User: The target is DNA-directed RNA polymerase subunit omega from Campylobacterales: MNRLEITLSKALPFVGGDIYLLAIIVAKRAEQIANGDEPMVSENEIKDYKPADIALLELSKGLLEYDVA

The starting nanobody, numbered sequentially along its chain, is: QVQLQESGGGSVQAGGSLRLSCVASGSIRSFELLDWYRQAPGKQRELVAGISDDGTPQYGDFVKGRFTISRDNAKNTVYLQMDSLKPEDTAVYYCAALQQISKRKIVLYWGHGTQVTVSS

The two are predicted to dock like this:
């Protein structure tokens, strides 16, 4: 299982298994990072990561908070 | 506090059409994503259609061109036009809205649902 598959498996429960919502959340955060927002994880951990992978990692770690109201 | 209210559900014969509406208590321009989901008895909730803030729609695979999502920002309303309805489309349909309320916090809001019943 590659790095992305492991990160995805950890992130998916935060959106209740909804892969569509996960993709939208990840894409929006990735856009923010690509536009200059500072990642919420250390540079050492995300060396060579693309913005979408950084966003997915942030969600998998609970650093991007997702709530159902 | 965001509230979502669905309407337009009901009973229709196969091949018929229905138009669902979802009115939000606030401006729909503030939502990153506006969705329709459905859930039939004994089945998992599934995406029907979504429309992002730039107006780009997405559809579940089962839609196959039969449904159209749209939005009217002036009325704070998202619509689902459902044509060529099949008995398999029978479900409770839910409106959902995704809002980023701060740099780190994203909230998903759900409506109450509206019943759609398609008779053969």
């Amino acid at each position: 299982m590659n790095r992305l598959e492991i990160t995805l498996s950890k992130a998916l429960p935060f959106v209740g298994g909804d892969i569509y919502l996960l993709a939208i959340i990840v894409a929006k955060r990735a856009e923010q990072i690509a536009n200059g927002d500072e990642p919420m994880v250390s540079e050492n951990e995300i060396k060579d990561y693309k913005p979408a992978d950084i966003a997915l990692l942030e969600l998998s770690k609970g650093l991007l908070e997702y709530d159902v109201a | 506090q965001v509230q979502l209210q669905e309407s337009g559900g009901g009973s229709v014969q196969a091949g018929g059409s229905l138009r669902l509406s979802c009115v939000a208590s606030g401006s729909i321009r503030s939502f990153e994503l506006l969705d329709w989901y459905r859930q039939a008895p004994g089945k998992q909730r599934e995406l029907v259609a979504g429309i992002s803030d730039d107006g780009t729609p997405q559809y579940g695979d089962f839609v196959k061109g039969r449904f159209t999502i749209s939005r009217d920002n002036a009325k704070n309303t998202v619509y689902l036009q459902m044509d060529s309805l099949k008995p398999e489309d029978t479900a409770v349909y839910y409106c959902a809205a995704l809002q980023q309320i701060s740099k780190r916090k994203i909230v998903l809001y759900w409506g109450h649902g509206t019943q759609v019943t398609v008779s053969s």

Model: All structures and outcomes here come from a prediction model, so real binding may differ.

User: What does S52T do in the binder?

Model: S52, in CDR2, has no steady contact with the target. With threonine, the modelled interaction gets stronger, and this variant becomes the incumbent, the design that later replacements build on. T52 only grazes target I24, while binder D35 gains a hydrogen bond and packing with target Y20. The added methyl group may help by settling the neighbouring surface against that helix.

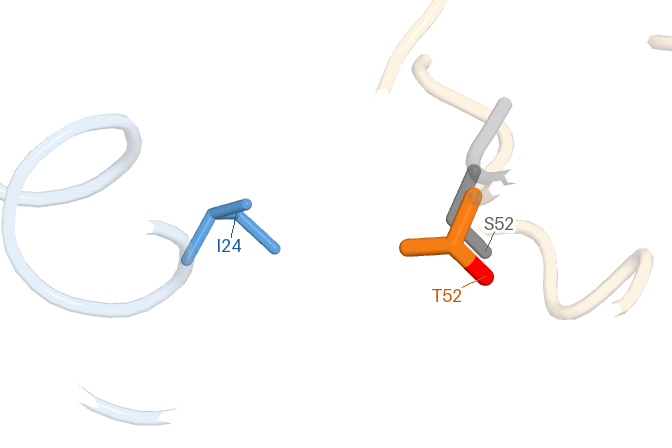
S52T is shown near target I24, with the old side chain gray, the new one orange and target residues blue. Each close-up shows one of several predicted models, with close polar atoms joined by dashes; the text follows the consensus of the predictions, so the two can differ.

User: What about I106F?

Model: I106, in CDR3, rests against target I25, and its backbone hydrogen-bonds to the target strand at E65 and D67. The modelled interaction strengthens, so I106F joins the incumbent. F106 keeps those contacts and also reaches target K28, although binder D35 loses its packing against target Y20. The larger ring probably covers more of the helix, including the hydrocarbon part of the lysine.

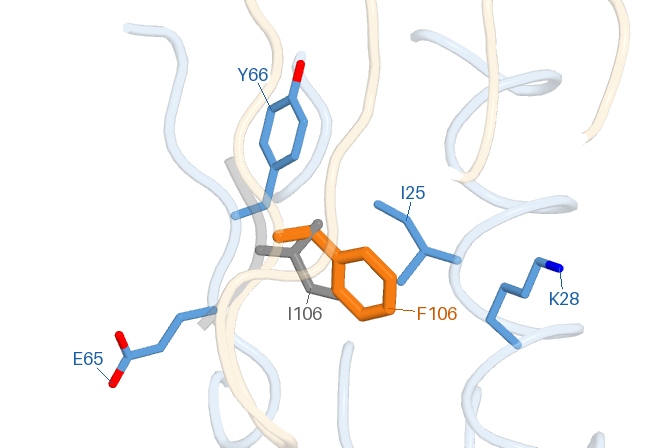
I106F is shown with target I25, K28, E65 and Y66.

User: How does G50D+Y109F fare?

Model: G50, in CDR2, lightly touches target Y20, and Y109, in CDR3, lies against target A69. This pair makes the modelled interaction much weaker and is dropped. Both new residues keep the old contacts, but binder Q58 leaves target Y20 and binder L98 gains target I24. Crowding a charge into glycine's small space could be costly, though neither replacement is isolated.

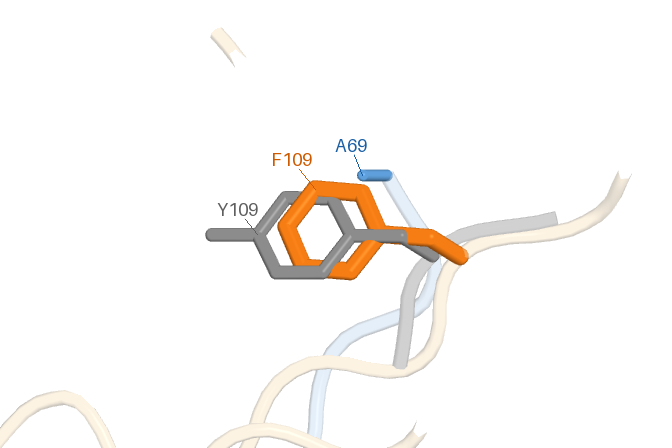
Y109F is shown beside target A69.

User: What happens with F106K?

Model: The binder's F106 ring sits against target I25 and K28. With lysine, the modelled interaction is far weaker, so phenylalanine stays. K106 retains the backbone bonds and target I25 but loses K28, as does binder E32 in its packing; binder D35 regains packing with target Y20. A flexible, positive side chain is probably a poor substitute for a ring beside the positive K28.

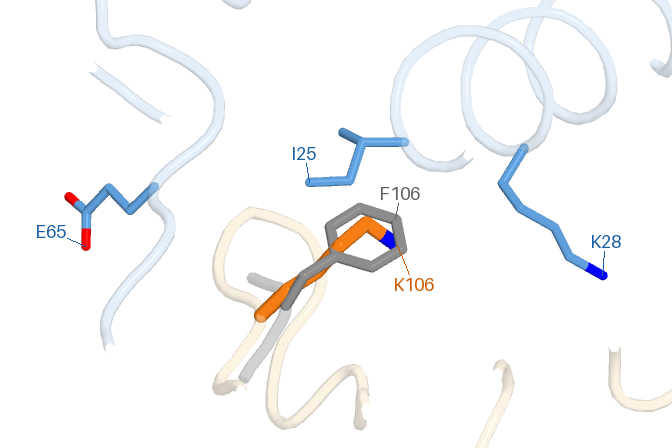
F106K is shown with target I25, K28 and E65.

User: And Q58E?

Model: Q58, in CDR2, leans on target Y20. The modelled interaction is about the same, and the incumbent stands. E58 makes the same contact, suggesting that the ring is indifferent to whether this side chain ends in an amide or an acid.

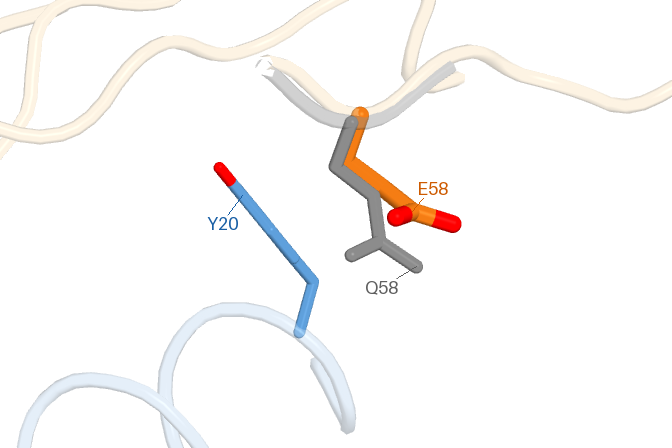
Q58E is shown next to target Y20.

User: What does Q58E+K103P give?

Model: Alongside binder Q58's contact with target Y20, K103 in CDR3 brushes target Q32, D37 and L64. There is little change in the modelled interaction, and neither replacement is kept. E58 still meets Y20, while P103 skims Q32 and L64. The lysine's light contacts appear to contribute little.

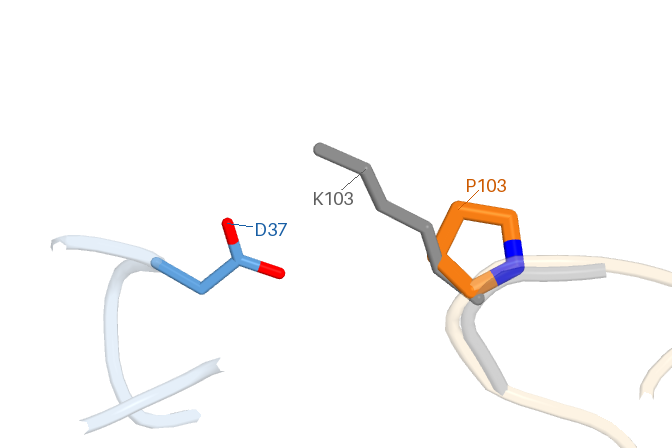
K103P is shown with target D37.

User: How about K105R?

Model: K105, in CDR3, lies against target E65 and D67 and forms a salt bridge with D67. The modelled interaction holds level, leaving the incumbent in place. R105 keeps only the packing with E65, so the salt bridge seems dispensable, perhaps because water competes for those charges.

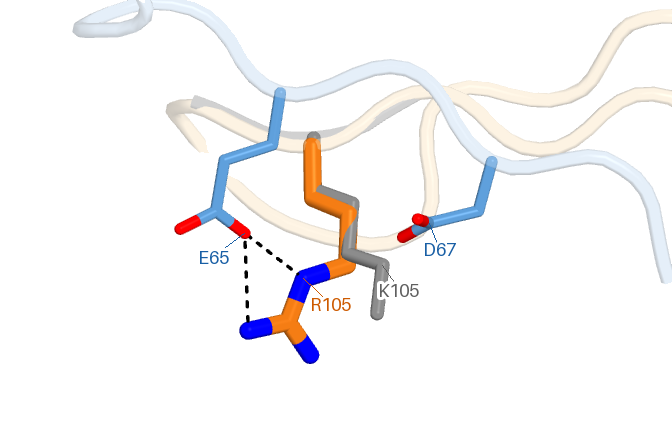
K105R is shown with target E65 and D67.

User: What comes of L33S+R104G?

Model: L33, in CDR1, contacts target Y20 and I24. R104, in CDR3, rests on target M40 and bonds backbone to backbone with target E65. The modelled interaction gets stronger, making this variant the incumbent. S33 only grazes its partners, and G104 loses M40 but keeps the backbone bond. Elsewhere, binder E32 gains a salt bridge to target K28, and binder D35 and L98 gain packing with target Y20 and I24, respectively. Smaller residues may let their neighbours settle closer, but the credit cannot be divided between them.

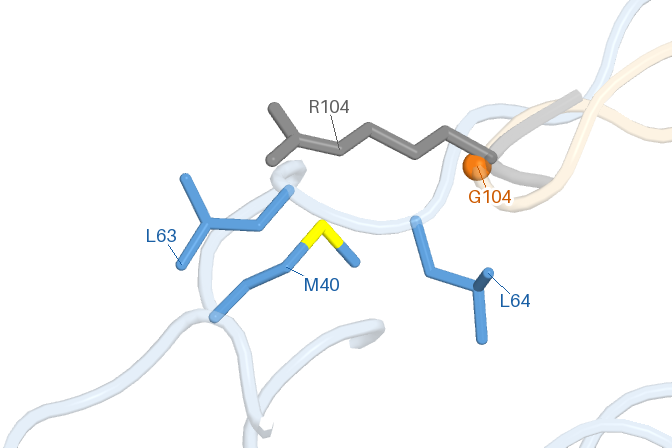
R104G is shown with target M40, L63 and L64.

User: What about S33I+Y109A?

Model: Binder S33 lightly touches target Y20 and I24, while binder Y109 covers target A69. A much weaker modelled interaction rules this variant out. I33 presses against I24, A109 scarcely reaches A69, and binder K105 loses its packing with target D67. Removing the ring, restoring bulk at 33, or both could be responsible.

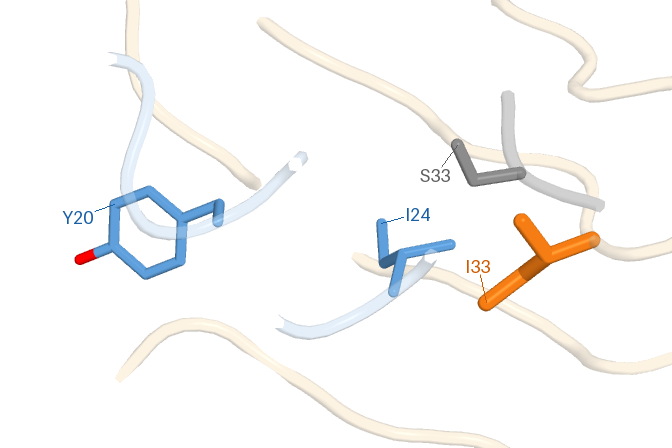
S33I is shown near target Y20 and I24.

User: What does L98F do?

Model: L98, in CDR3, sits against target I24. The modelled interaction weakens sharply, so leucine stays. F98 contacts target K28 instead, and the binder shifts its pose. Binder S33 and D35 now bond to K28, and binder Y37 meets I24. However, binder E32 loses its packing and salt bridge with K28, and D35 loses its hydrogen bond to target Y20. The ring seems too bulky for the earlier arrangement, and the new contacts apparently do not compensate.

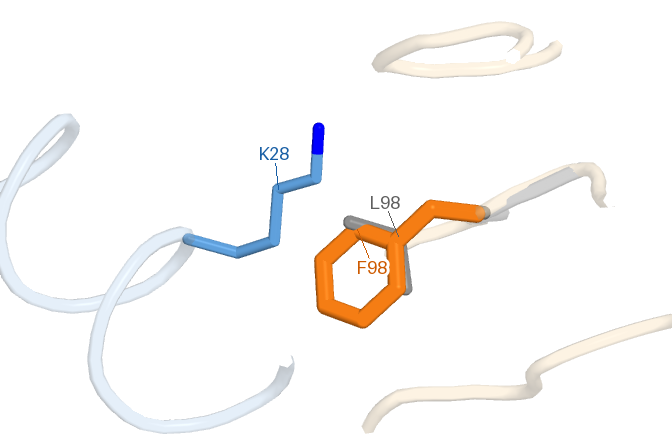
L98F is shown with target K28, with the old binder laid onto the new pose.

User: And K103P by itself?

Model: In the incumbent, K103 makes only glancing contact with target R29, Q32, D37 and L64. The modelled interaction is essentially unchanged, and the replacement is not adopted. P103 still brushes R29 and Q32, and the loop appears to tolerate proline's restricted backbone here.

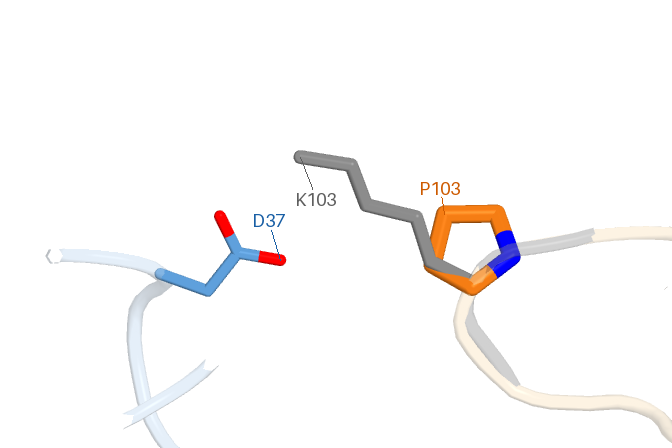
K103P is shown near target D37.

User: How does S33I+I51R turn out?

Model: Binder S33 skims target Y20 and I24, and I51, in CDR2, just reaches Y20. The modelled interaction gets weaker, so the incumbent remains. I33 packs against both target residues, and R51 makes a backbone hydrogen bond to Y20. Binder D53 trades its salt bridge with target K28 for contact with target A27, while binder L98 loses I24. Added bulk may displace useful neighbours, though either replacement could be the cause.

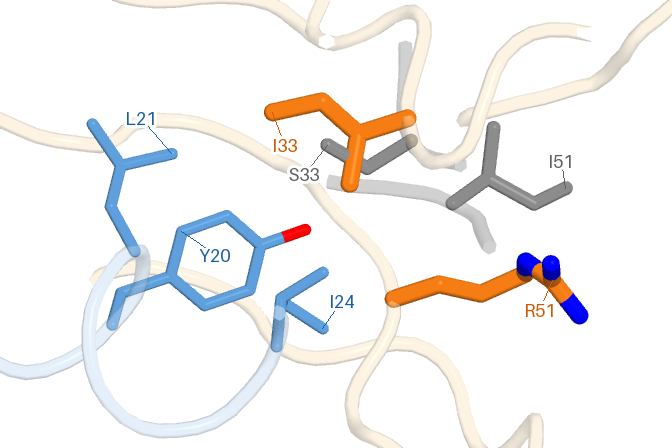
S33I+I51R is shown with target Y20, L21 and I24.

User: What does K105R do on the present incumbent?

Model: Binder K105 still lies against target E65 and D67, with a salt bridge to D67. Again the modelled interaction stays about level, and lysine is retained. This time R105 keeps the bridge as well as the E65 packing. Since arginine is neutral with or without that bridge, it probably matters little.

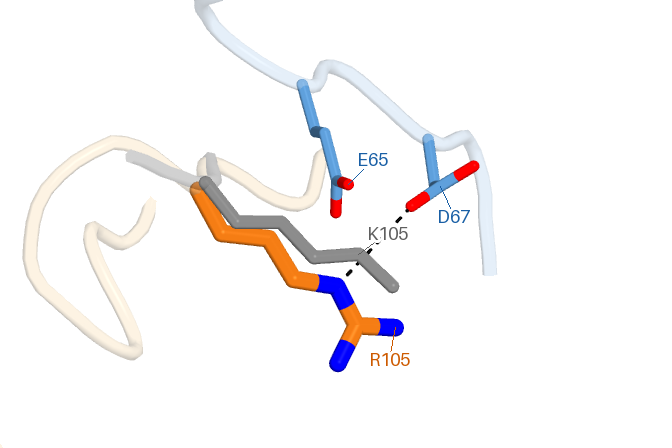
K105R is shown beside target E65 and D67.

User: And I51F+K105R?

Model: Binder I51 grazes target Y20, and binder K105 has the contacts just described. Together the replacements leave the modelled interaction far weaker, and both are discarded. F51 makes a backbone hydrogen bond to Y20, and R105 forms salt bridges with target E65 and D67. Binder D53 and L108 gain target A27 and V68, respectively, but binder Q58 loses Y20. Because K105R alone is neutral, I51F is the likelier cause, perhaps by distorting CDR2.

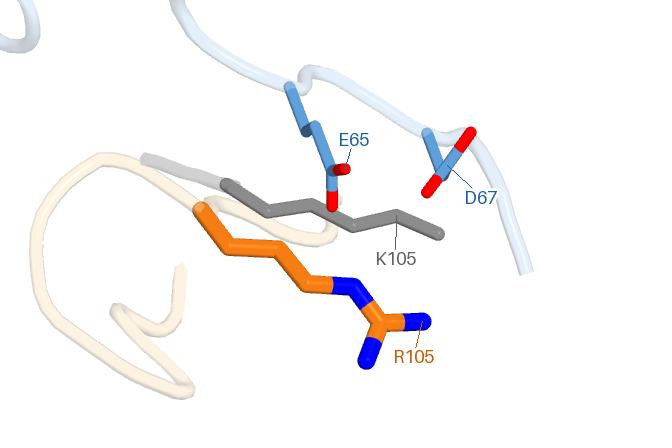
K105R, from I51F+K105R, is shown with target E65 and D67.

User: What happens with Q100A+S102G?

Model: In CDR3, Q100 hydrogen-bonds to target Q32, while S102 has no lasting target contact. The modelled interaction becomes stronger, and the pair enters the incumbent. A100 rests against target K28, binder G102 and G104 make backbone hydrogen bonds to Q32, and binder L98 gains target I25. Binder D53 loses its salt bridge to K28, and binder K105 lets go of target D67. The trimmed loop may bring its backbone closer to the helix, although the separate effects are unknown.

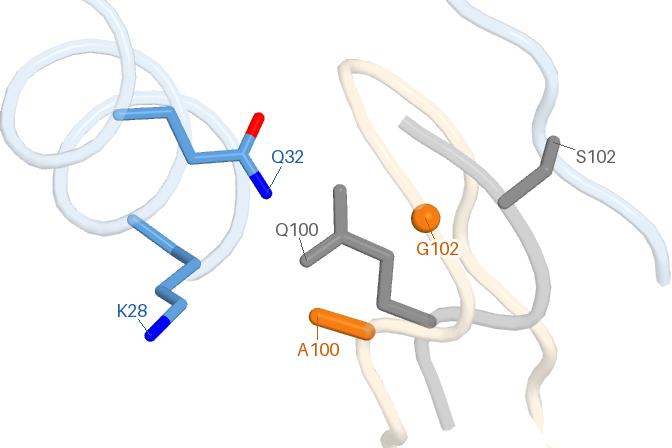
Q100A+S102G is shown with target K28 and Q32.

User: What about G50S+F106L?

Model: Binder G50 lightly touches target Y20, while binder F106 covers target I25 and K28 and pairs with the target strand. The modelled interaction is much weaker, and the incumbent is kept. No reliable pose emerges, so contacts cannot explain the result. Losing the ring or crowding position 50 are both plausible causes.

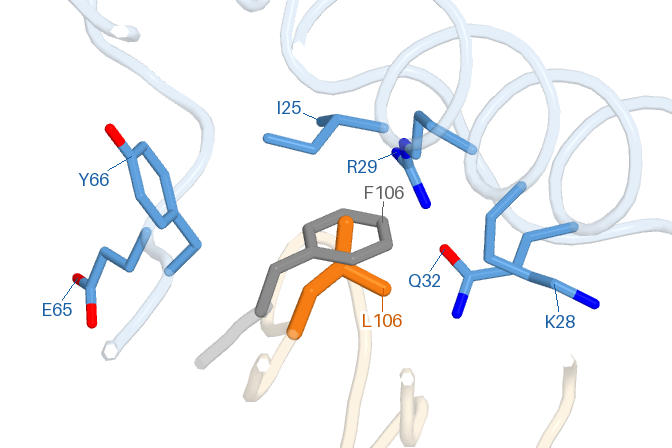
F106L is shown with target I25, K28, R29, Q32, E65 and Y66.

User: How does V107T fare?

Model: V107, in CDR3, touches target A69. The replacement makes no clear difference to the modelled interaction, so valine stays. T107 keeps the contact, probably because threonine has nearly the same branched shape.

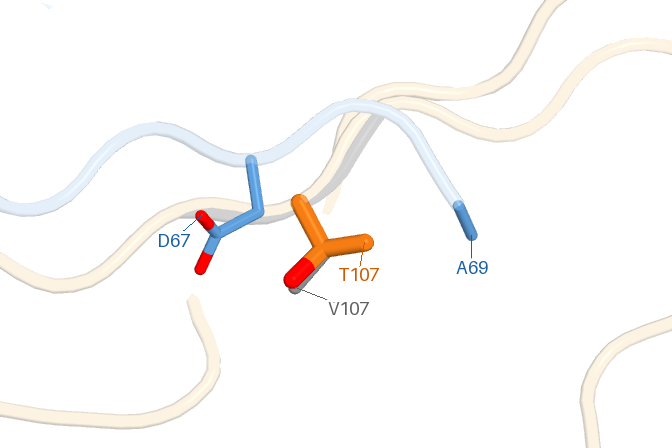
V107T is shown with target D67 and A69.

User: What does Q58A+K103P do?

Model: Binder Q58 lies against target Y20, and binder K103 now rests on target D37. The modelled interaction remains about the same, and the incumbent is unchanged. A58 and P103 keep those respective contacts, suggesting that neither position needs a long polar side chain.

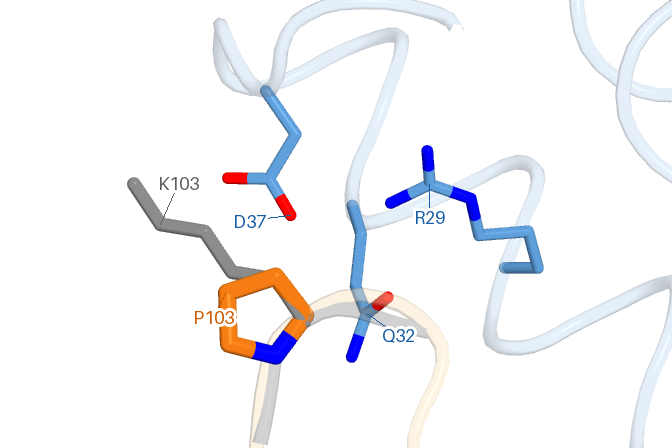
K103P is shown with target R29, Q32 and D37.

User: Which design is best overall, and what does this target want from a binder?

Model: The best carries L33S+S52T+Q100A+S102G+R104G+I106F, and its modelled interaction is much stronger than the starting design's, with a confidently predicted interface. Its sequence is: QVQLQESGGGSVQAGGSLRLSCVASGSIRSFESLDWYRQAPGKQRELVAGITDDGTPQYGDFVKGRFTISRDNAKNTVYLQMDSLKPEDTAVYYCAALQAIGKGKFVLYWGHGTQVTVSS

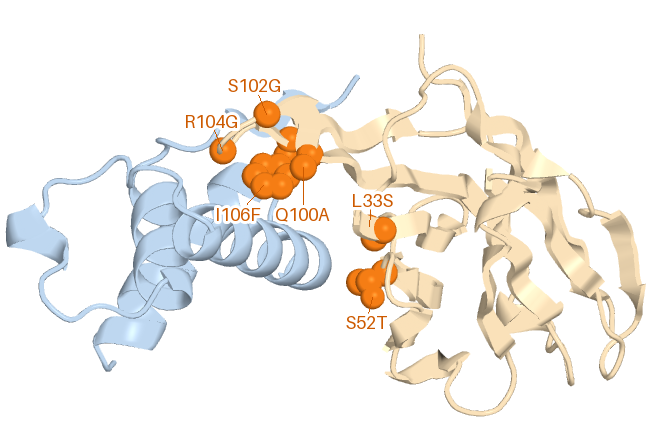
The whole complex is shown with the target pale blue, the binder pale orange and side chains that differ from the start as orange spheres.

The predictions favor a CDR3 whose backbone at 104, 106 and 108 pairs with target E65, D67 and A69, while hydrophobic side chains cover the adjacent helix. Binder F106 meets target I25 and K28, binder L98 meets I24 and I25, and binder L108 meets L21 and Y66. An aromatic ring suits 106, whereas leucine does much better than phenylalanine at 98.

Around that core, binder E32 forms a salt bridge with target K28, binder D35 and Y37 hydrogen-bond to target Y20 and D18, respectively, and binder L47 lies against Y20. These positions are not varied, so their importance is inferred from contacts. Threonine is favored at binder 52, as are small residues at 33, 100, 102 and 104, though those four are supported only in pairs. Binder positions 58, 103, 105 and 107 tolerate the replacements tried without a predicted gain.

The predictions disfavor lysine at 106 and phenylalanine at 98. Less certainly, since these come with other replacements, they also disfavor a side chain at 50, larger residues at 51, isoleucine at 33 and loss of the tyrosine at 109. Overall, they appear to reward a close fit and backbone pairing more than added bulk or extra salt bridges.